The starting design is a nanobody that lies against a mostly helical face of a histidine kinase from Bacillota, possibly a single domain of that protein.

Target sequence: MEEIKFEVPGKPEYIRMVRLSIGSIASVMGFDLDKTDDIKIAVEEACKTISCHGYEGYSDKYEVKCTISDENLTIDVTDFCNLDIFGVSNCENCHKENAIGFYLMKSLMDDVSLDKTEAGQKKIKMVKNK

Starting nanobody: QVQLVESGGGLVQPGGRLRLSCAASGFIEDFYLAQWYRQSPGTERELVAAIRTSGNRVDYGDSVKGRFTISRDNAKTTVYLEMNSLKPEDTATYYCSAFRAPDLYWGRGTQVTVSS

Folding the sequences together gives this model.
């Protein structure tokens, strides 16, 4: 079992970098083209959904962790939204967009869950079976 | 400005049939994915069926497998849901959804009621 972890600035323009990186990982794991495309779209949607928090859609950064096994790819996307910096966070408004994007992710991946870290950061966990 | 408009809902007896249509205000081949969801009062929306524009790969929710069929009209901007052997538990508002990067679009929904 292998892990690959990277961090990107919490801005929508870096979503393409994350998508490309995950696409490469899926290709190396031997996912077929259809499954690789599903994974790339789901990861991009997770990054967009989790990083748009109502302070004009920005946060400090988000972390993407890939856990690679013989049977599946697990992807954890964690948002480091600093509510103290935002002051008047619209994270409640992000619930509506999170719910919408969550349906797309669920249609593309085999398992999707939304959770929080111990520190209160939002985390999306997605699993795609080979 | 993409608009999705559902039609074909209504009241039907158990064991009956309905065909839902979702008309898009653009070319459907520009979408990666089109989907049907449903929601009953007090529940979360659940996936009913999805169709990829490439290769016509389809997926179904477990509760509708074998009874529902998703399809699309390649010559038009329409996605269909054919619903057979309808049950009272299929009663819900049915929503069309379509994904075209970077956006996910939703229709306003059409009501399906299955009752005697």
């Amino acid at each position: 079992m292998e892990e690959i972890k990277f961090e990107v600035p919490g801005k929508p323009e870096y979503i393409r970098m994350v998508r490309l990186s995950i696409g490469s990982i899926a290709s190396v794991m031997g996912f077929d083209l259809d499954k690789t495309d599903d994974i790339k779209i789901a990861v991009e949607e997770a990054c967009k959904t989790i990083s748009c928090h109502g302070y004009e859609g920005y946060s400090d950064k988000y972390e993407v962790k890939c856990t690679i096994s013989d049977e599946n790819l697990t992807i954890d996307v964690t948002d480091f939204c600093n509510l103290d910096i935002f002051g008047v966070s619209n994270c409640e408004n992000c619930h509506k967009e999170n719910a919408i994007g969550f349906y797309l992710m669920k249609s593309l991946m085999d398992d999707v869950s939304l959770d929080k870290t111990e520190a209160g950061q939002k985390k999306i966990k997605m699993v795609k079976n080979k | 400005q993409v608009q999705l408009v559902e039609s074909g809902g209504g009241l039907v007896q158990p064991g009956g049939r309905l065909r839902l249509s979702c008309a898009a205000s653009g070319f459907i081949e520009d979408f990666y994915l089109a989907q049907w969801y449903r929601q009953s009062p007090g529940t979360e929306r659940e996936l009913v069926a999805a169709i990829r524009t490439s290769g016509n790969r389809v997926d179904y929710g477990d509760s509708v497998k074998g009874r529902f069929t998703i399809s699309r009209d390649n010559a038009k901007t329409t996605v269909y849901l054919e619903m057979n052997s309808l049950k009272p538990e299929d009663t819900a508002t049915y929503y069309c959804s379509a994904f075209r990067a970077p956006d996910l679009y939703w229709g306003r929904g059409t009501q399906v009621t299955v009752s005697s």

Numbering runs sequentially along each chain, without an antibody scheme. All structures and binding effects here are model predictions, and experiments might show something different.

One side of the site is acidic: the target's Asp38 forms salt bridges with the binder's CDR2 residues Arg52 and Arg57. Tyr32 in CDR1 hydrogen-bonds to the same aspartate and rests on target Asp37, Ile41 and Leu108. The other side is largely hydrophobic, with target Ile41, Ile100, Tyr103 and Leu104 covered by the binder's Phe99 and Leu104 from CDR3 and Tyr37, Arg45 and Trp106 from the framework.

The first variant changes proline 102 to aspartate in CDR3, and the predicted effect is negative. The proline's backbone hydrogen-bonds to target Lys48, whereas the variant has no reliable docked position. An acid might seem a good partner for lysine, but proline may be needed to hold the loop's shape.

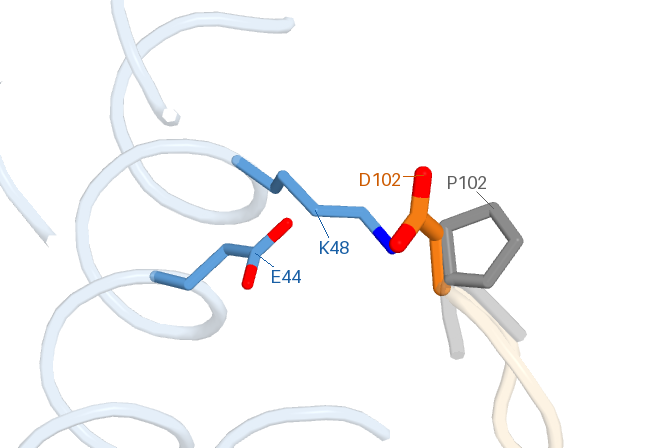
Proline 102 to aspartate, laid onto the earlier pose, with the old side chain gray, the new one orange and target Glu44 and Lys48 blue. Here and below, any dashes link polar atoms that lie close in one sampled model; the text counts only contacts that most of the models share.

Mutating proline 102 to isoleucine and leucine 104 to histidine, both in CDR3, underperforms in silico. The model cannot place this binder confidently. Freeing the backbone that meets target Lys48 could be responsible, as could putting a polar ring against target Ile100.

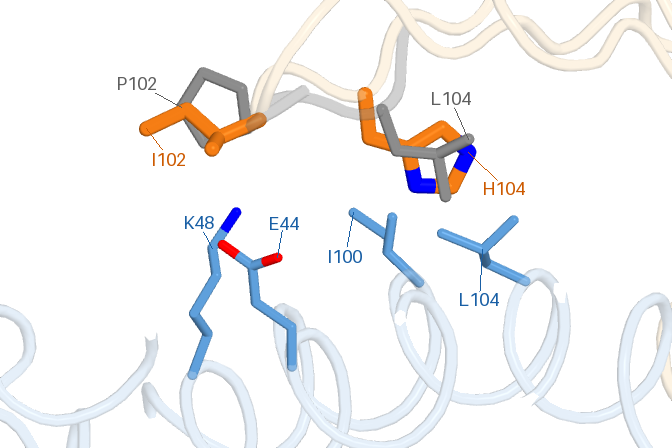
Proline 102 to isoleucine and leucine 104 to histidine, laid onto the earlier pose near target Glu44, Lys48, Ile100 and Leu104.

With arginine 52 to lysine in CDR2 and leucine 104 to phenylalanine in CDR3, the modelled interface improves greatly. The arginine pairs only with target Asp38, while lysine bridges both Asp34 and Asp38. The phenylalanine keeps the contact with target Ile100 and also reaches target Leu104. Elsewhere, the binder's Gln35 and Tyr37 lose hydrogen bonds to target Ser107 and Tyr103, its Tyr37 gains packing on Ile100, and its Leu47 replaces Arg45 against Tyr103. This comparison cannot divide the credit, and both mutations enter the working design.

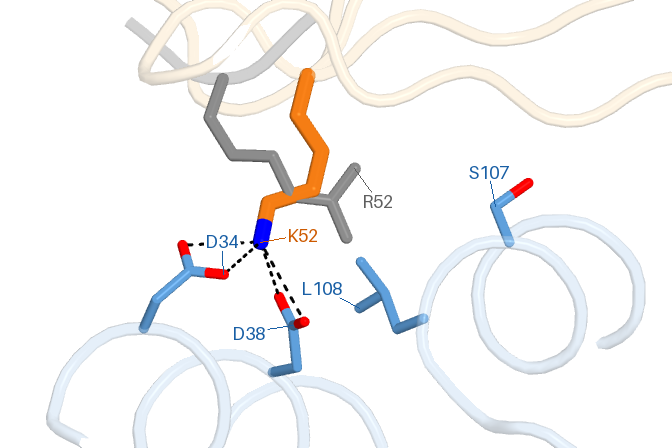
Arginine 52 to lysine, with target Asp34, Asp38, Ser107 and Leu108.

Changing asparagine 56 to threonine in CDR2 is predicted to stabilize the complex. Asparagine makes no lasting contact, but threonine hydrogen-bonds to target Asp34 and packs against it. A hydroxyl on a short side chain seems well placed for that carboxylate, and the mutation is kept.

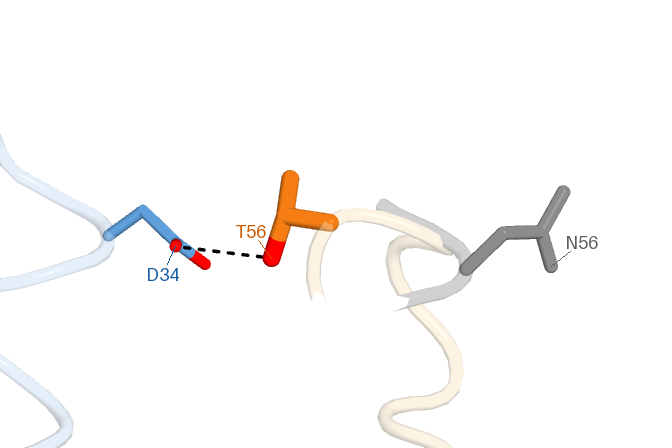
Asparagine 56 to threonine beside target Asp34, with the old binder laid onto the new pose.

Tyrosine 32 to isoleucine in CDR1, combined with lysine 52 to phenylalanine in CDR2, has a strongly negative predicted effect. No dependable pose emerges. In the working design, the tyrosine hydrogen-bonds to target Asp38 and to the backbone of Asp34 and Asp38, while the lysine pairs with both acids. Hydrocarbon side chains can do neither, which probably leaves the carboxylates short of partners.

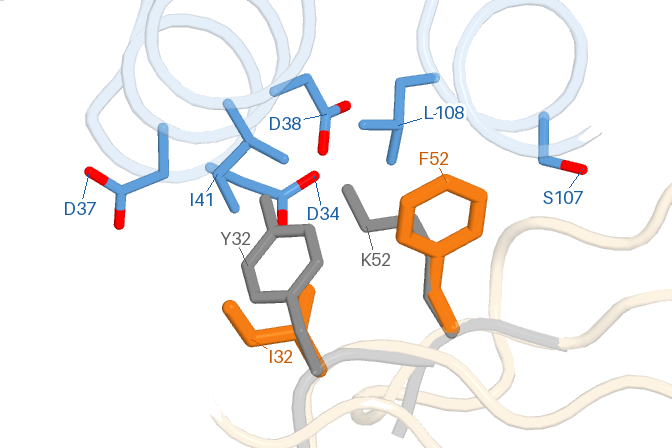
Tyrosine 32 to isoleucine and lysine 52 to phenylalanine, laid onto the earlier pose near target Asp34, Asp37, Asp38, Ile41 and Leu108.

The next variant takes glutamine 35 to leucine in CDR1 and arginine 57 to isoleucine in CDR2, and it underperforms badly in silico. Its placement is uncertain. The glutamine only grazes the target, but the arginine now hydrogen-bonds to the target backbone from Lys106 to Met109, at a helix end where carbonyls typically welcome a positive donor. Losing that looks the likelier cause, despite the arginine's proximity to the like charge of target Lys128.

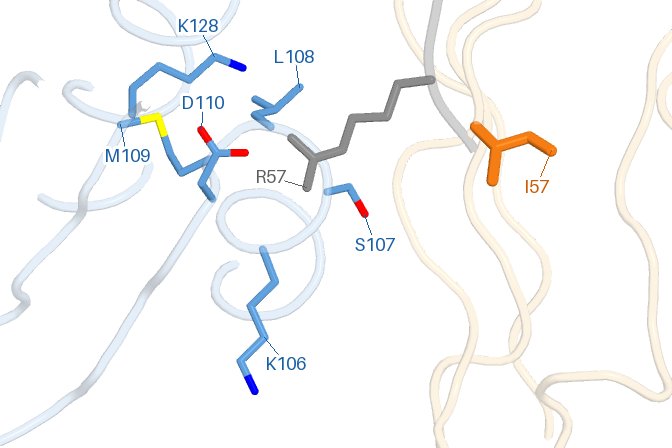
Arginine 57 to isoleucine, laid onto the earlier pose near target Lys106 through Asp110 and Lys128.

Reverting lysine 52 to arginine in CDR2 is predicted to destabilize the complex severely. Arginine keeps the salt bridge to target Asp38 and finds the backbone of Ser107, but gives up Asp34. The binder's Arg57 gains a bridge to Asp38, while its Tyr32, Leu33 and Tyr37 lose packing on target Leu108, Ser107 and Ile100, respectively. This single mutation shows that charge alone is insufficient: lysine's compact tip apparently fits between the acids without disturbing its neighbours.

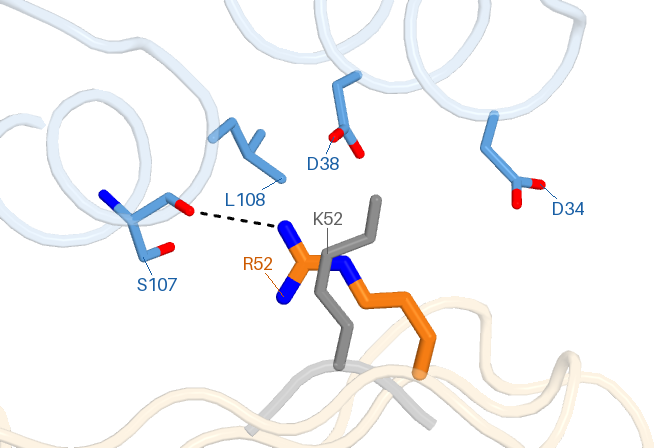
Lysine 52 to arginine, with target Asp34, Asp38, Ser107 and Leu108.

When leucine 33 to isoleucine in CDR1 accompanies threonine 56 to isoleucine in CDR2, the modelled interface deteriorates. Ile33 loses leucine's packing on target Ser107 and merely brushes target Leu104 and Leu108. Ile56 still touches target Asp34 but cannot hydrogen-bond to it. The whole binder shifts, and new salt bridges from its Arg57 to both Asp34 and Asp38 evidently do not compensate.

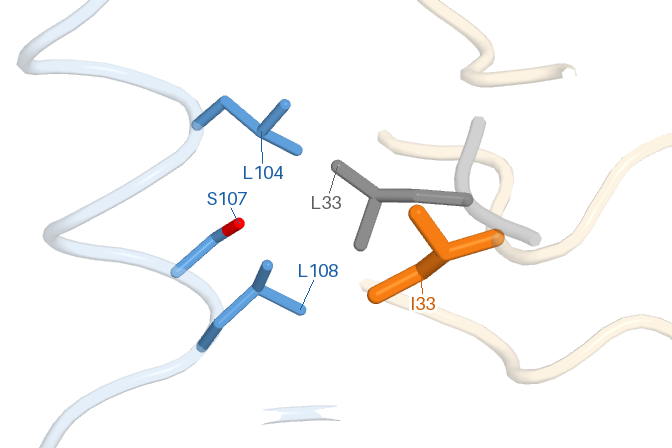
Leucine 33 to isoleucine, with target Leu104, Ser107 and Leu108.

For leucine 33 to phenylalanine in CDR1 with phenylalanine 104 to isoleucine in CDR3, the predicted effect is strongly negative. The model finds no convincing arrangement. A ring may be too bulky where leucine meets target Ser107, and isoleucine may cover target Ile100 and Leu104 less well, but the effects cannot be separated.

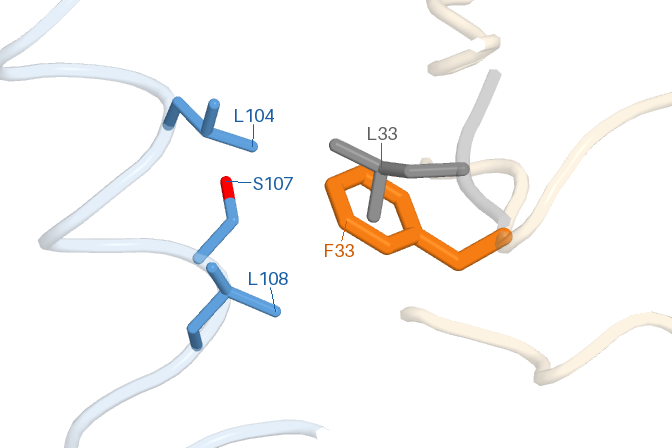
Leucine 33 to phenylalanine, with target Leu104, Ser107 and Leu108.

On its own, leucine 33 to asparagine in CDR1 makes the modelled interface deteriorate sharply. Leucine's packing on target Ser107 gives way to an unresolved pose. Asparagine is similar in size but polar, so this position probably needs hydrophobic character, either for the contact or to support the loop.

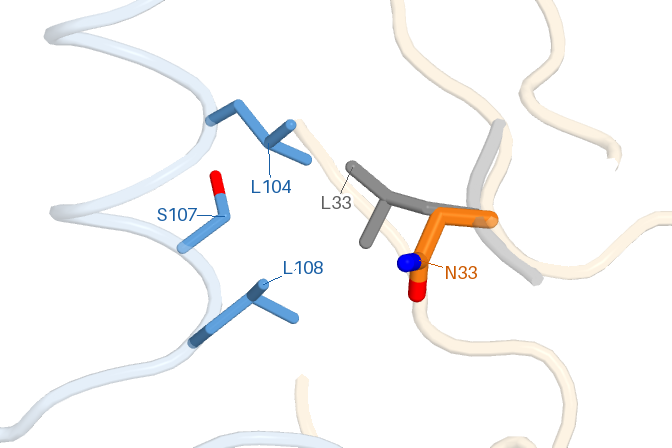
Leucine 33 to asparagine, laid onto the earlier pose near target Leu104, Ser107 and Leu108.

Pairing tyrosine 32 to arginine in CDR1 with serine 54 to alanine in CDR2 is predicted to destabilize the complex greatly. The binder has no trustworthy position. Arginine complements the nearby acids in charge, but may be a poor substitute for a ring lying on target Ile41 and Leu108. Alanine, meanwhile, lacks the hydroxyl with which serine bonds to target Asp34.

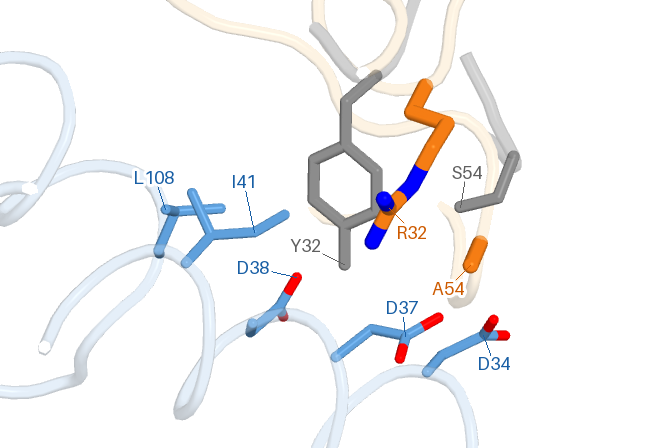
Tyrosine 32 to arginine and serine 54 to alanine, with target Asp34, Asp37, Asp38, Ile41 and Leu108.

A variant carrying tyrosine 32 to leucine in CDR1 and phenylalanine 99 to valine in CDR3 underperforms by a wide margin in silico. It cannot be docked with confidence. Both original rings rest on target Ile41, and the phenylalanine also covers target Leu104. Smaller side chains presumably leave that surface underfilled, besides sacrificing the tyrosine's hydrogen bonds.

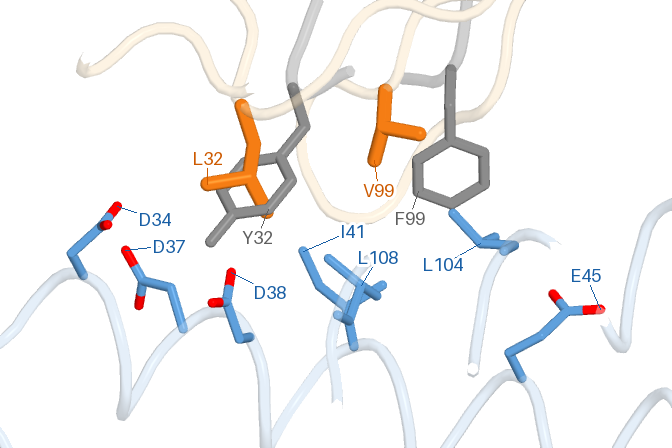
Tyrosine 32 to leucine and phenylalanine 99 to valine, with target residues including Asp38, Ile41, Leu104 and Leu108.

For isoleucine 28 to threonine and alanine 34 to leucine, both in CDR1, the predicted effect is positive. Neither position holds a steady contact before or after, and the binder's Tyr32 even loses its packing on target Asp38. The contacts do not explain the gain, which might arise within the nanobody itself. Both mutations join the working design.

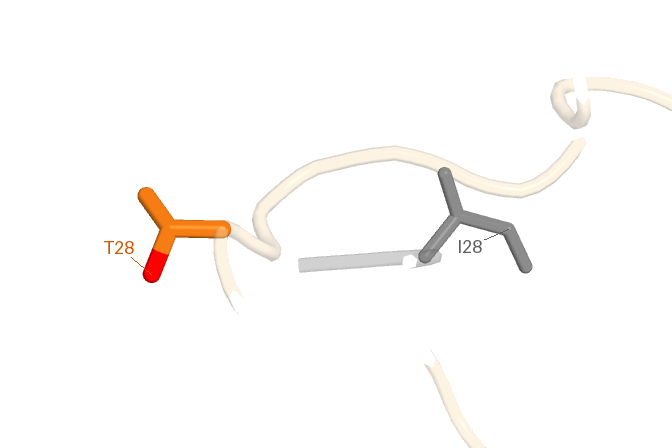
Isoleucine 28 to threonine, with the old binder laid onto the new pose and no target residue close enough to draw.

Threonine 56 to serine in CDR2, together with phenylalanine 104 to serine in CDR3, leaves the modelled interface about as good as before. Ser56 retains the hydrogen bond to target Asp34 without the packing. Ser104 leaves target Ile100 and scarcely reaches target Leu104, while the binder's Tyr32 settles back against Asp38. This suggests that the hydroxyl is what counts at 56 and that the ring at 104 is dispensable here. The working design stays unchanged.

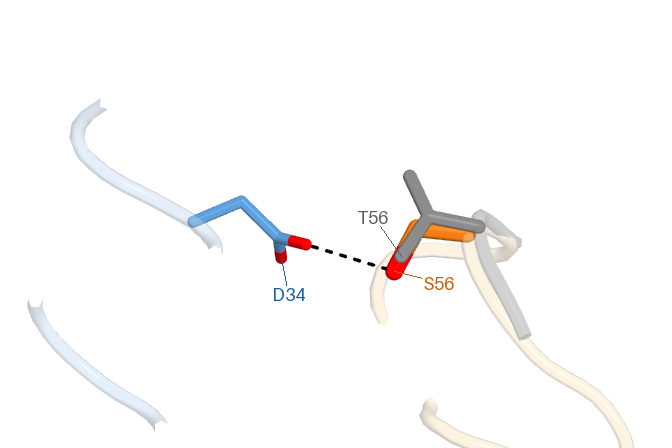
Threonine 56 to serine beside target Asp34.

Serine 54 to arginine in CDR2 with phenylalanine 104 to leucine in CDR3 is predicted to destabilize the complex. The arginine trades a hydrogen bond to target Asp34 for a salt bridge to Asp37, and the binder's Lys52 and Thr56 lose their bonds to Asp34 too. The leucine touches target Leu104 but not Ile100. Since serine was tolerated at 104, the disrupted Asp34 network is the more plausible cause.

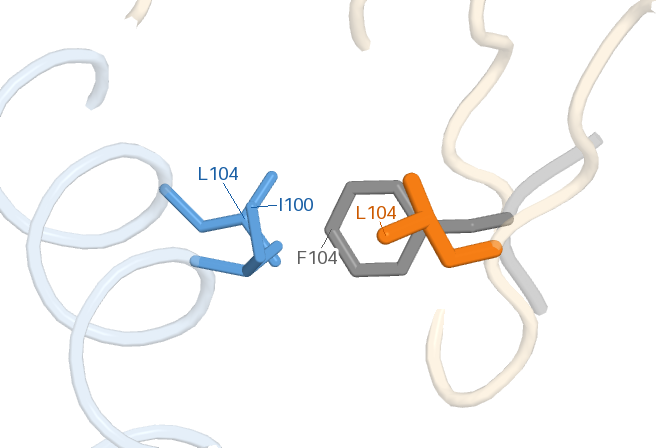
Phenylalanine 104 to leucine, with target Ile100 and Leu104.

Mutating aspartate 59 to leucine in CDR2 has an essentially neutral predicted effect. Where aspartate only skims target Ser107, leucine packs against both Lys106 and Ser107. The binder's Arg57 gains a salt bridge to target Asp110 but loses its hydrogen bond to the Leu108 backbone. The changes may simply offset each other, and the mutation is not kept.

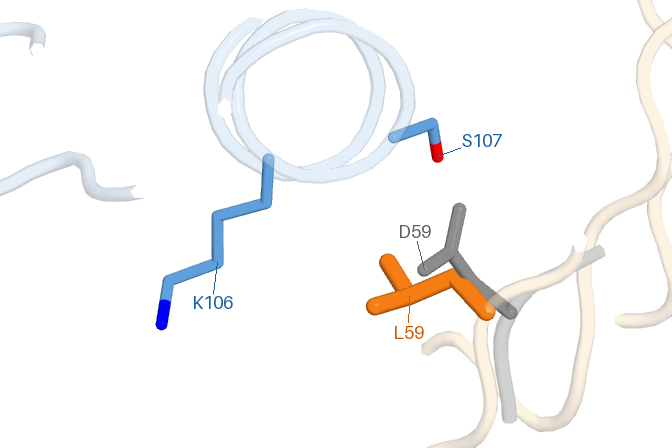
Aspartate 59 to leucine, with target Lys106 and Ser107.

With aspartate 59 to serine in CDR2 and phenylalanine 99 to leucine in CDR3, the design underperforms in silico. Serine is as marginal against target Ser107 as aspartate, and the binder's Arg57 makes the same trade as before. Leu99 holds target Leu104 but no longer reaches Ile41, and the binder's Phe104 loses contact with target Leu104. Thinner hydrophobic coverage is the likely cost, despite some added packing from CDR1.

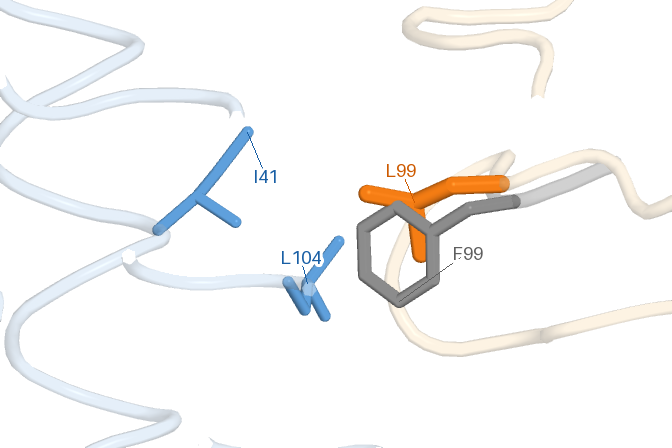
Phenylalanine 99 to leucine, with target Ile41 and Leu104.

Leucine 33 to arginine in CDR1 plus aspartate 59 to tyrosine in CDR2 causes the modelled interface to deteriorate steeply. No credible pose remains. Both original residues lie by target Ser107, and both replacements are larger. A charge at 33 is the stronger suspect, given the asparagine result, though tyrosine could add crowding.

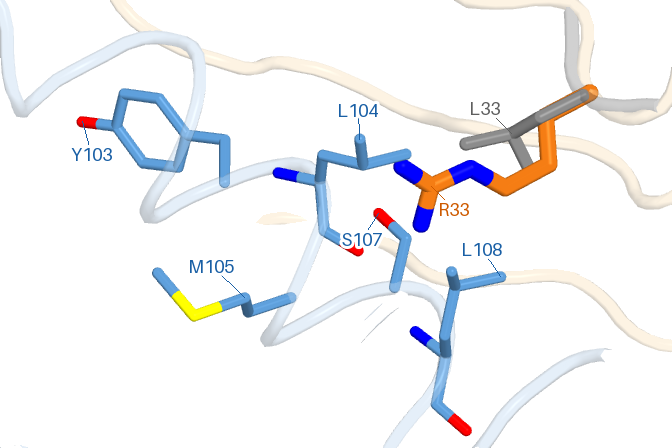
Leucine 33 to arginine, laid onto the earlier pose near target Tyr103, Leu104, Met105, Ser107 and Leu108.

The best design overall carries isoleucine 28 to threonine, alanine 34 to leucine, arginine 52 to lysine, asparagine 56 to threonine and leucine 104 to phenylalanine. It far outperforms the start in silico, and its interface is modelled with confidence.

Final nanobody: QVQLVESGGGLVQPGGRLRLSCAASGFTEDFYLLQWYRQSPGTERELVAAIKTSGTRVDYGDSVKGRFTISRDNAKTTVYLEMNSLKPEDTATYYCSAFRAPDFYWGRGTQVTVSS

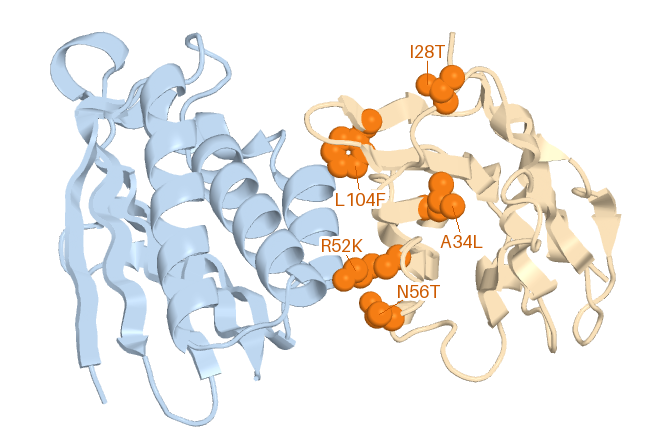
The final complex, with the target pale blue, the binder pale orange and side chains that differ from the start as orange spheres.

For this target, the predictions favor closely fitted polar partners for Asp34 and Asp38: a lysine at binder position 52 that bridges both, and small hydroxyl side chains at 54 and 56. They also favor Tyr32, which combines hydrogen bonding with packing, Leu33 against target Ser107, and Arg57 along the backbone at the helix end. The hydrophobic patch of target Ile41, Ile100, Tyr103 and Leu104 is best served by an aromatic ring at binder position 99, with support from the framework's Tyr37, Leu47 and Trp106. Evidence for positions 32, 54, 57 and 99 comes only from paired mutations, so it is less certain.

Binder positions 59 and 104 appear more forgiving, while Pro102 seems worth keeping. The predictions argue against arginine at 52, polar residues at 33, replacing the rings at 32 and 99, and any new salt bridge that comes at the expense of the network around target Asp34.